Student: Which surface of the plasmid stabilization system protein ParE does this nanobody cover?

Tutor: A loop and the short helix before it, the neighbouring strands, and a patch near the N-terminus. All structures and outcomes here are computational predictions, not assay measurements.

Student: Here is the target: MYRISITAQAQAEADAAYAWMYEHISPIFAEKWYQQLFENIETLTRHPNRCPIASESHKFPVEIRELLYGRSKHSKHRILFTVADDVVQILYVRHTARDEEES

And the starting binder, numbered sequentially along its chain: QVQLQESGGGLVQAGGSLRLSCAASGSIGSIDAMGWYRQAPGKEREFVAGILDSGSRSYADSVKGRFTISRDNDTVYLQMNSLKPEDTAVYYCAALVSDPRNGGALYTYWGQGTQVTVSS

Co-folded model of the target and the binder:
């Protein structure tokens, strides 16, 4: 139903999280986390508006929604995206402990 | 650095129309999205309409069917028809820009705003 588009920023953040988990947790954990991240992103091809508007949505030119993904407290991430027509654009993949509210 | 310049605001009677423009200038990467927010006195800034680089569009429920967003290169437009007094606000243009020199990092730029006043 919806087409997924992933920004270079979101891809870079996913890769950085993968690299950190690979080094600091285990290669097996990192590989599974990365696979499941993209499986969760793919769920947004259906009913992406089910996800709540992110609290920082007002800081962007488009409405931003969030999908939470994670296996543990240290691997929880926010998938931040926008919906326009039949497109879901993934803008960021950010660890939940990254506090962007301090700006 | 990207600079946004809005124009086209003004005073109009209820039921009338206005066309806002926002021109982006400067030179950093590509503009992934542009959009409009508005803020009435004593209210929080609210999303109005947005457009992605792909041309895909999004609208707040309160303006659907009355407002149309469009984009030509680095200029975004907001055609506002059937205006109501509750549309009175300062309208702000915003752009989301990716910087290829910094891994495609995304930055949001804002215009100074343009006043729209709809009298009854």
């Amino acid at each position: 139903m919806y087409r997924i588009s992933i920004t270079a920023q979101a891809q870079a953040e996913a890769d950085a999280a993968y690299a950190w988990m690979y080094e600091h947790i285990s290669p097996i954990f990192a590989e599974k986390w990365y696979q499941q991240l993209f499986e969760n992103i793919e769920t947004l091809t259906r009913h992406p508006n089910r996800c709540p508007i992110a609290s920082e949505s007002h800081k962007f030119p488009v409405e931003i929604r969030e999908l939470l993904y994670g296996r543990s407290k240290h691997s929880k991430h926010r998938i931040l995206f926008t919906v326009a027509d039949d497109v879901v654009q993934i803008l960021y993949v950010r660890h939940t402990a990254r506090d962007e509210e301090e700006s | 650095q990207v600079q946004l310049q809005e124009s086209g605001g003004g005073l109009v009677q209820a039921g009338g129309s206005l066309r806002l423009s926002c021109a982006a200038s400067g030179s950093i990467g590509s503009i992934d999205a542009m959009g409009w927010y508005r803020q009435a006195p004593g209210k929080e800034r609210e999303f109005v309409a947005g457009i992605l680089d792909s041309g895909s569009r999004s609208y707040a429920d309160s303006v659907k069917g009355r407002f149309t967003i469009s984009r030509d290169n680095d200029t975004v437009y907001l055609q506002m028809n059937s205006l109501k007094p509750e549309d009175t606000a300062v309208y702000y243009c915003a752009a989301l820009v990716s910087d290829p020199r910094n891994g495609g990092a995304l930055y949001t730029y804002w215009g100074q705003g343009t006043q729209v006043t709809v009298s009854s």

Each round edits the reference, the best design so far. I need a binder at least as good. Does T108V, in CDR3, clear that bar?

Tutor: Yes, it is predicted to surpass it. Thr108 hydrogen-bonds to the backbone of the target's Lys59; valine gives that up and rests against Phe60 and Pro61. A compact nonpolar side chain probably suits those rings better. The edit is kept.

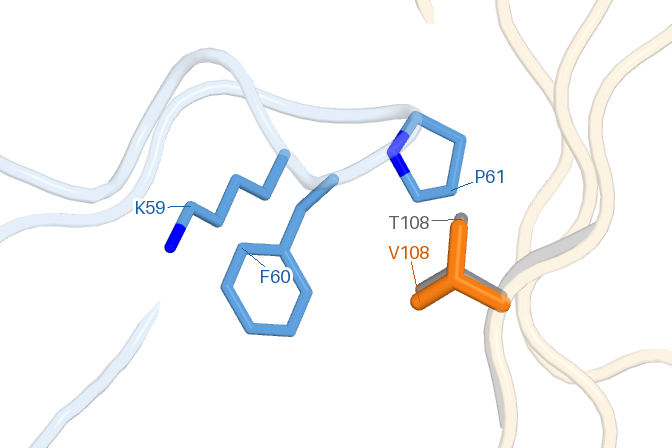
T108V beside the target's Lys59, Phe60 and Pro61, with the old side chain gray, the new one orange and target residues blue. Each close-up shows one of several predicted models, with close polar atoms joined by dashes; a bond that most other predictions lack is treated as absent in the text.

Student: If the reference acquires G55K in CDR2, which way does binding move?

Tutor: Probably nowhere; the prediction stays flat. Lysine, like glycine, only grazes the target's Asp85, forming no salt bridge. The reference stands.

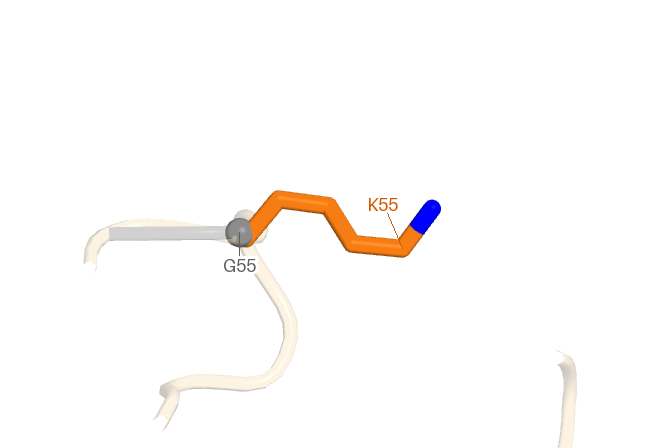
G55K, with no target residue close enough to draw.

Student: Following S58D, also in CDR2, how does the binder compare?

Tutor: It is predicted to bind worse. Both side chains touch the target's Ala84, but aspartate brings a negative charge near its Glu63. Repulsion is the likely cost, and serine stays.

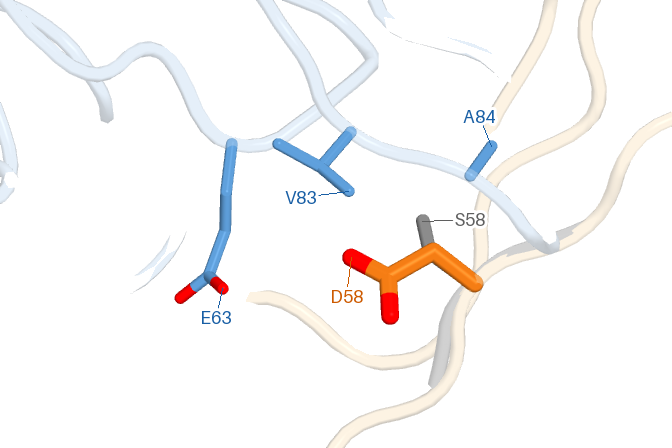
S58D with the target's Glu63, Val83 and Ala84.

Student: Would swapping to D32L, in CDR1, improve things?

Tutor: Yes, a predicted improvement, though the contacts don't explain it. Both residues merely brush the target's Thr7 and Gln89, and the binder's Leu106 loses a backbone hydrogen bond to Gln9. Leu32 joins the reference.

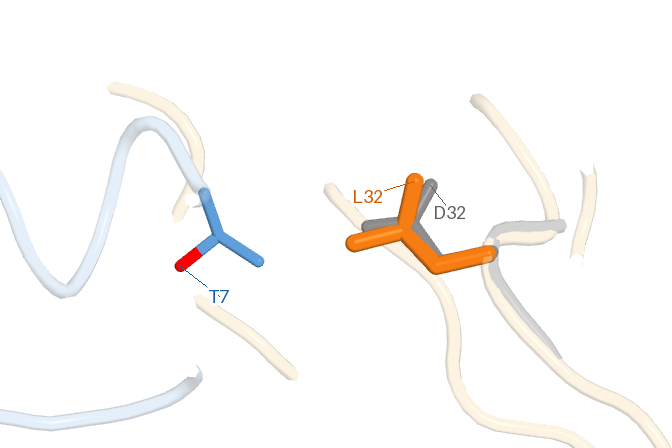
D32L near the target's Thr7.

Student: Characterise the effect of L52Y in CDR2.

Tutor: Unfavourable: modelled binding suffers. Leucine sits against the target's Thr82 and Ala84. Tyrosine keeps both, reaches Val62, and hydrogen-bonds to Thr82 and the Val83 backbone. But despite further new bonds elsewhere, the binder's Phe47 loses its hold on Val62 and Glu63. The ring may disturb the surrounding fit, so leucine stays.

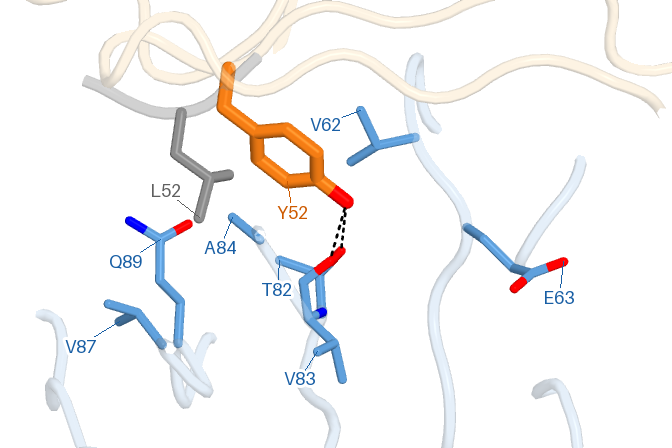
L52Y among the target's Val62, Glu63, Thr82, Val83, Ala84, Val87 and Gln89.

Student: Does V108M at least match the reference?

Tutor: No, it is predicted to fall far short. Valine touches the target's Phe60 and Pro61, methionine only Phe60. Being nonpolar is apparently not enough; a long, flexible chain may fit poorly. Valine stays.

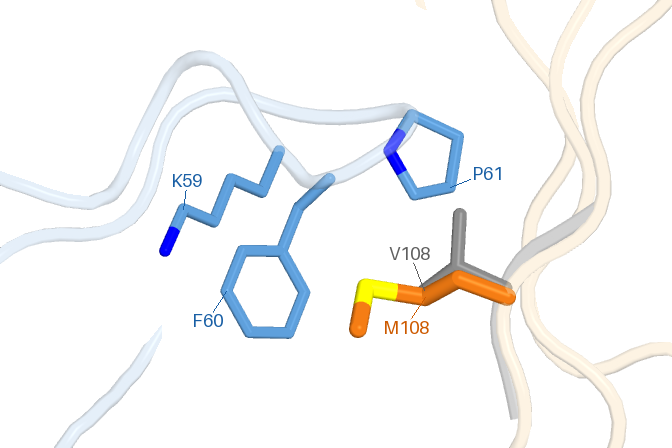
V108M beside the target's Lys59, Phe60 and Pro61.

Student: Suppose the reference acquires L52F. Where does binding go?

Tutor: Sharply downward, the prediction says. Phenylalanine adds the target's Val62 to leucine's contacts, but the binder's Arg57 loses its backbone hydrogen bonds to Asp85, and Ser56 leaves Val87. Both aromatic edits are dropped, and both suggest this site has little room for a ring.

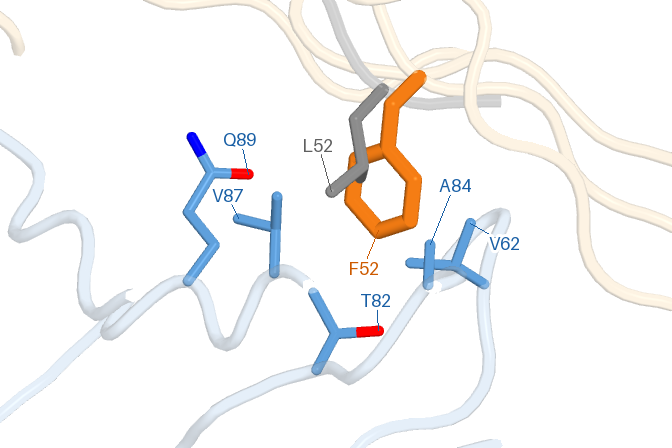
L52F among the target's Val62, Thr82, Ala84, Val87 and Gln89.

Student: How does the binder compare after M34Y, in CDR1?

Tutor: It is expected to bind comparably. Either side chain only skims the target's Pro61 and Val62. The binder's Leu52 loses Thr82 and Leu96 loses Phe60, without evident cost. Methionine remains.

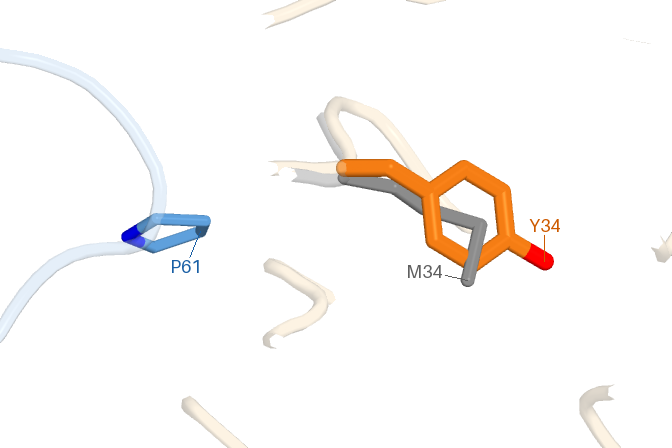
M34Y near the target's Pro61.

Student: Would A33P, next door, be an upgrade?

Tutor: No, a lateral change in the predictions. Proline lies against the target's Val62, as alanine does. The binder's Asp53 gains a hydrogen bond to Gln89, while Leu52 loses Thr82 and Val108 loses Pro61, perhaps cancelling out. It is not kept.

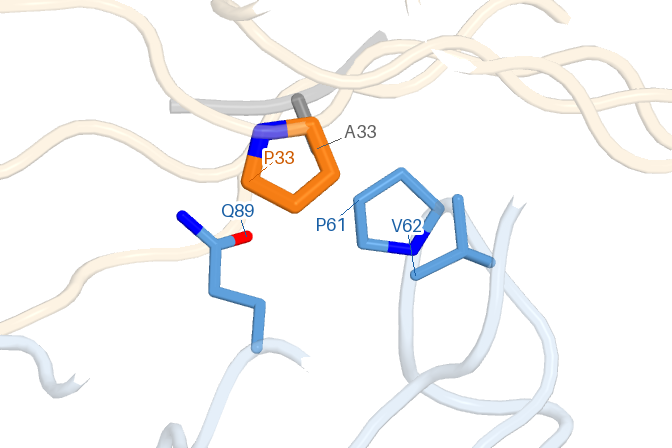
A33P with the target's Pro61, Val62 and Gln89.

Student: What is the effect of G35W, also in CDR1?

Tutor: Strongly unfavourable: predicted binding suffers badly. Glycine lies just within reach of the target's Pro61. With tryptophan, no reliable bound arrangement emerges, so its contacts are unknown. Plausibly the bulk fills space the target's loop needs. Glycine stays.

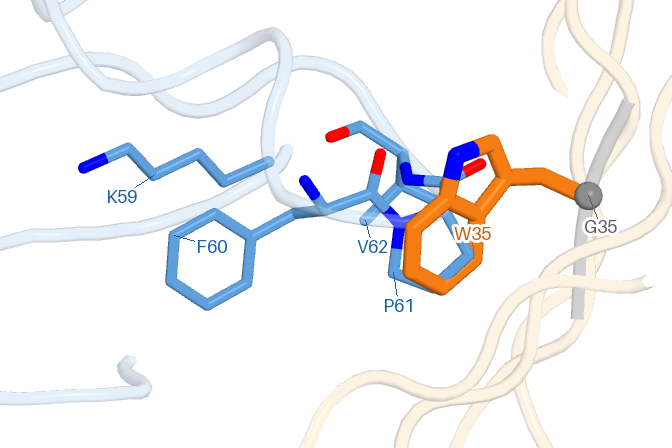
G35W laid onto the earlier design's pose, with the target's Lys59, Phe60, Pro61 and Val62.

Student: Does L96K, in CDR3, hold its own against the reference?

Tutor: No, its predicted binding falls far below. Leucine nestles against the target's Phe60, Pro61 and Leu91, while the lysine variant cannot be placed with confidence. Burying a charge in that hydrophobic patch is probably costly. Leucine stays.

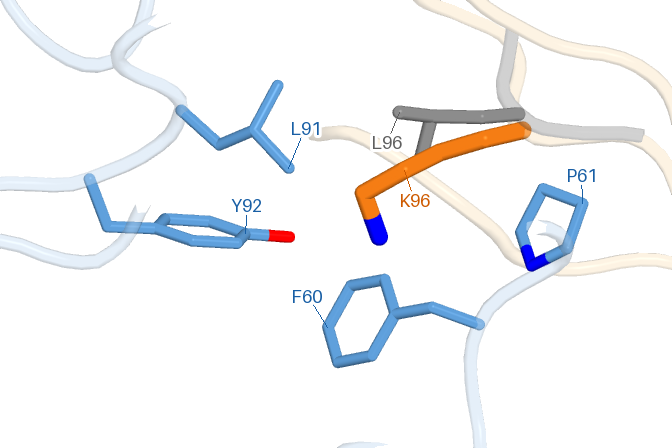
L96K laid onto the earlier design's pose, with the target's Phe60, Pro61, Leu91 and Tyr92.

Student: If the reference takes on A33Q, which direction does binding move?

Tutor: Upward, most likely. Alanine contacts the target's Val62; glutamine also touches Pro61 and hydrogen-bonds to Thr82, Gln89 and the Val62 backbone. The binder's Asp53 bonds to Gln89 too, but it does so with Pro33 for no net gain, so glutamine's long reach and amide seem the better explanation. This edit is carried forward.

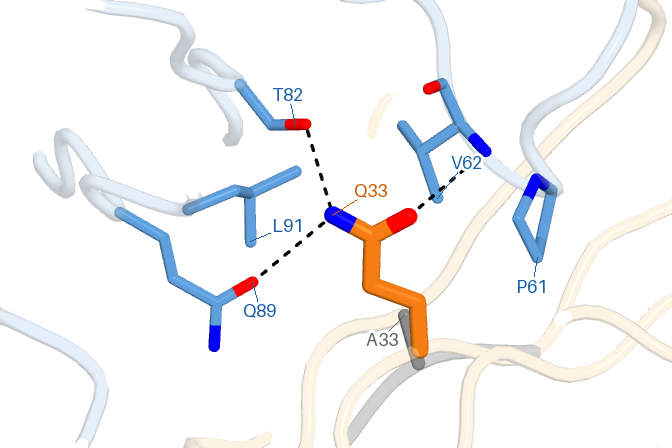
A33Q among the target's Pro61, Val62, Thr82, Gln89 and Leu91.

Student: Following G104Y in CDR3, how does binding compare?

Tutor: It is computed to be about the same. Glycine hardly meets the target's Ala8 and Gln9. Tyrosine leans on Ala8, apparently too peripheral a contact to matter. The reference is unchanged.

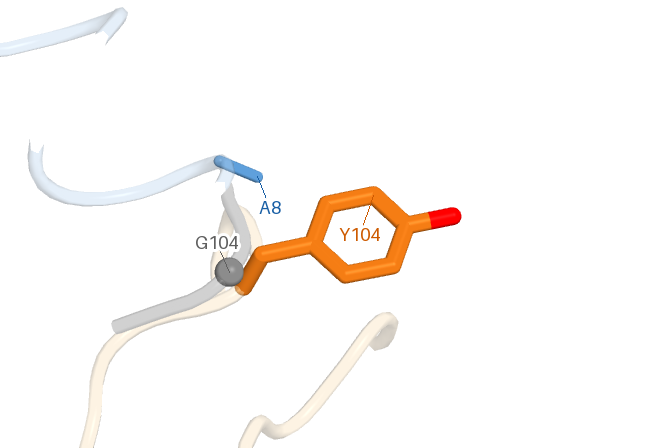
G104Y beside the target's Ala8.

Student: Would swapping to G104R help?

Tutor: No, the predicted move is sideways. Arginine stretches along the target's Ala8, Gln9 and Ala12, while the binder's Leu106 loses Leu91. The position seems to tolerate large residues without rewarding them, so glycine remains.

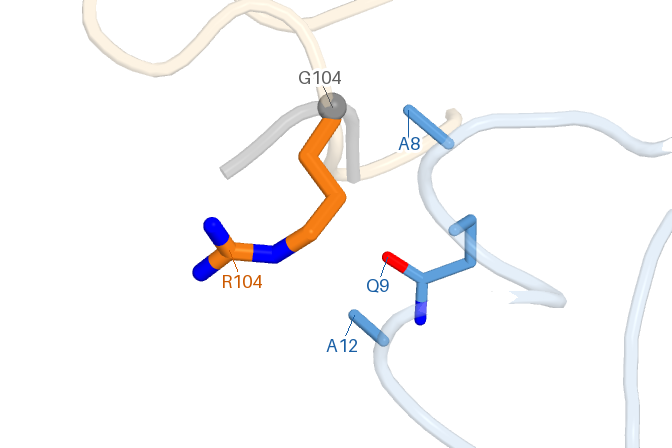
G104R along the target's Ala8, Gln9 and Ala12.

Student: Characterise the effect of V108I.

Tutor: Neutral: predicted binding is essentially unaltered, and valine stays. Isoleucine keeps the target's Phe60 and trades Pro61 for Lys59. Losing Pro61 therefore seems insufficient to explain methionine's result. Valine and isoleucine both branch next to the backbone, and that shape in a nonpolar residue may be what fits.

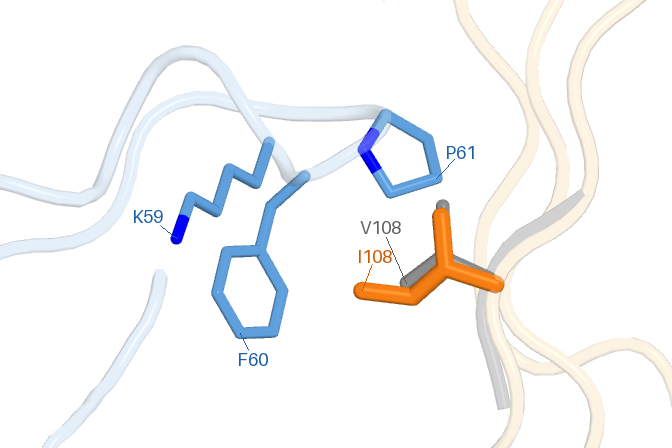
V108I beside the target's Lys59, Phe60 and Pro61.

Student: Does S54T, in CDR2, meet the bar?

Tutor: Yes, it is predicted to match the reference, without replacing it. Serine and threonine alike make only glancing contact with the target's Val87, so the extra methyl seems to add little.

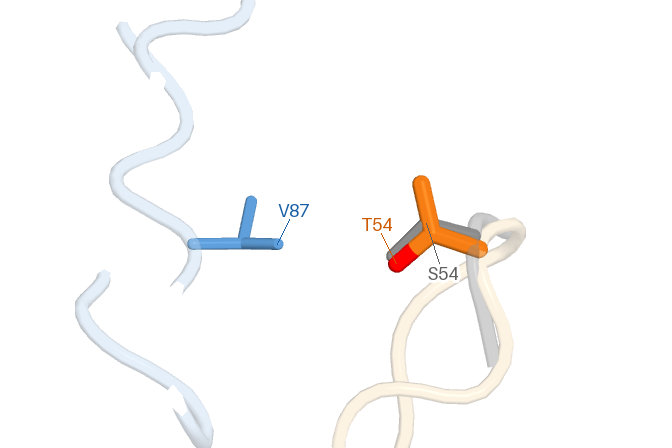
S54T near the target's Val87.

Student: Which design is best overall, and what does this target want?

Tutor: The one combining T108V, D32L and A33Q, predicted to bind far better than the start, with a confidently modelled interface: QVQLQESGGGLVQAGGSLRLSCAASGSIGSILQMGWYRQAPGKEREFVAGILDSGSRSYADSVKGRFTISRDNDTVYLQMNSLKPEDTAVYYCAALVSDPRNGGALYVYWGQGTQVTVSS

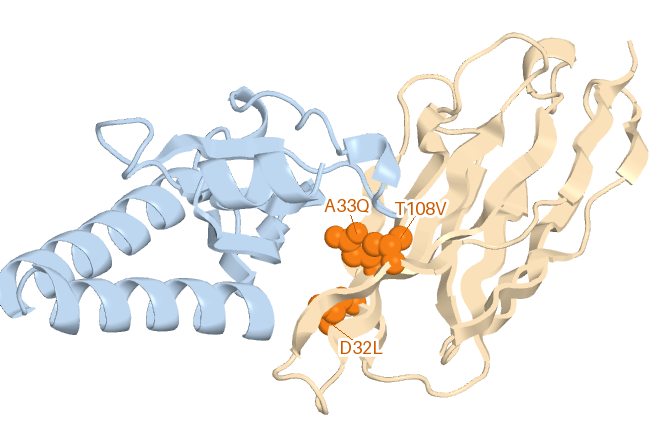
The final complex, with the target pale blue, the binder pale orange and side chains that differ from the start as orange spheres.

Tutor: The predictions favor nonpolar cover for the target's Phe60 and Pro61: leucine at binder position 96, and valine or isoleucine at 108. They favor glutamine at 33, bonding to the target's Val62, Thr82 and Gln89, and leucine at 52 against the strands. Leucine is also preferred at 32, where it ends up against the target's Thr7, though the reason is unclear.

The binder's Tyr37, Phe47 and Trp110 hold the target's helix and loop, Arg57's backbone pairs with Asp85, and Leu106 covers Leu91 and Tyr92, but no round edits them. Changes at binder positions 34, 54, 55 and 104 make little predicted difference. The predictions argue against tryptophan at 35, aromatic rings at 52, lysine at 96, methionine at 108, and a negative charge at 58 beside the target's Glu63.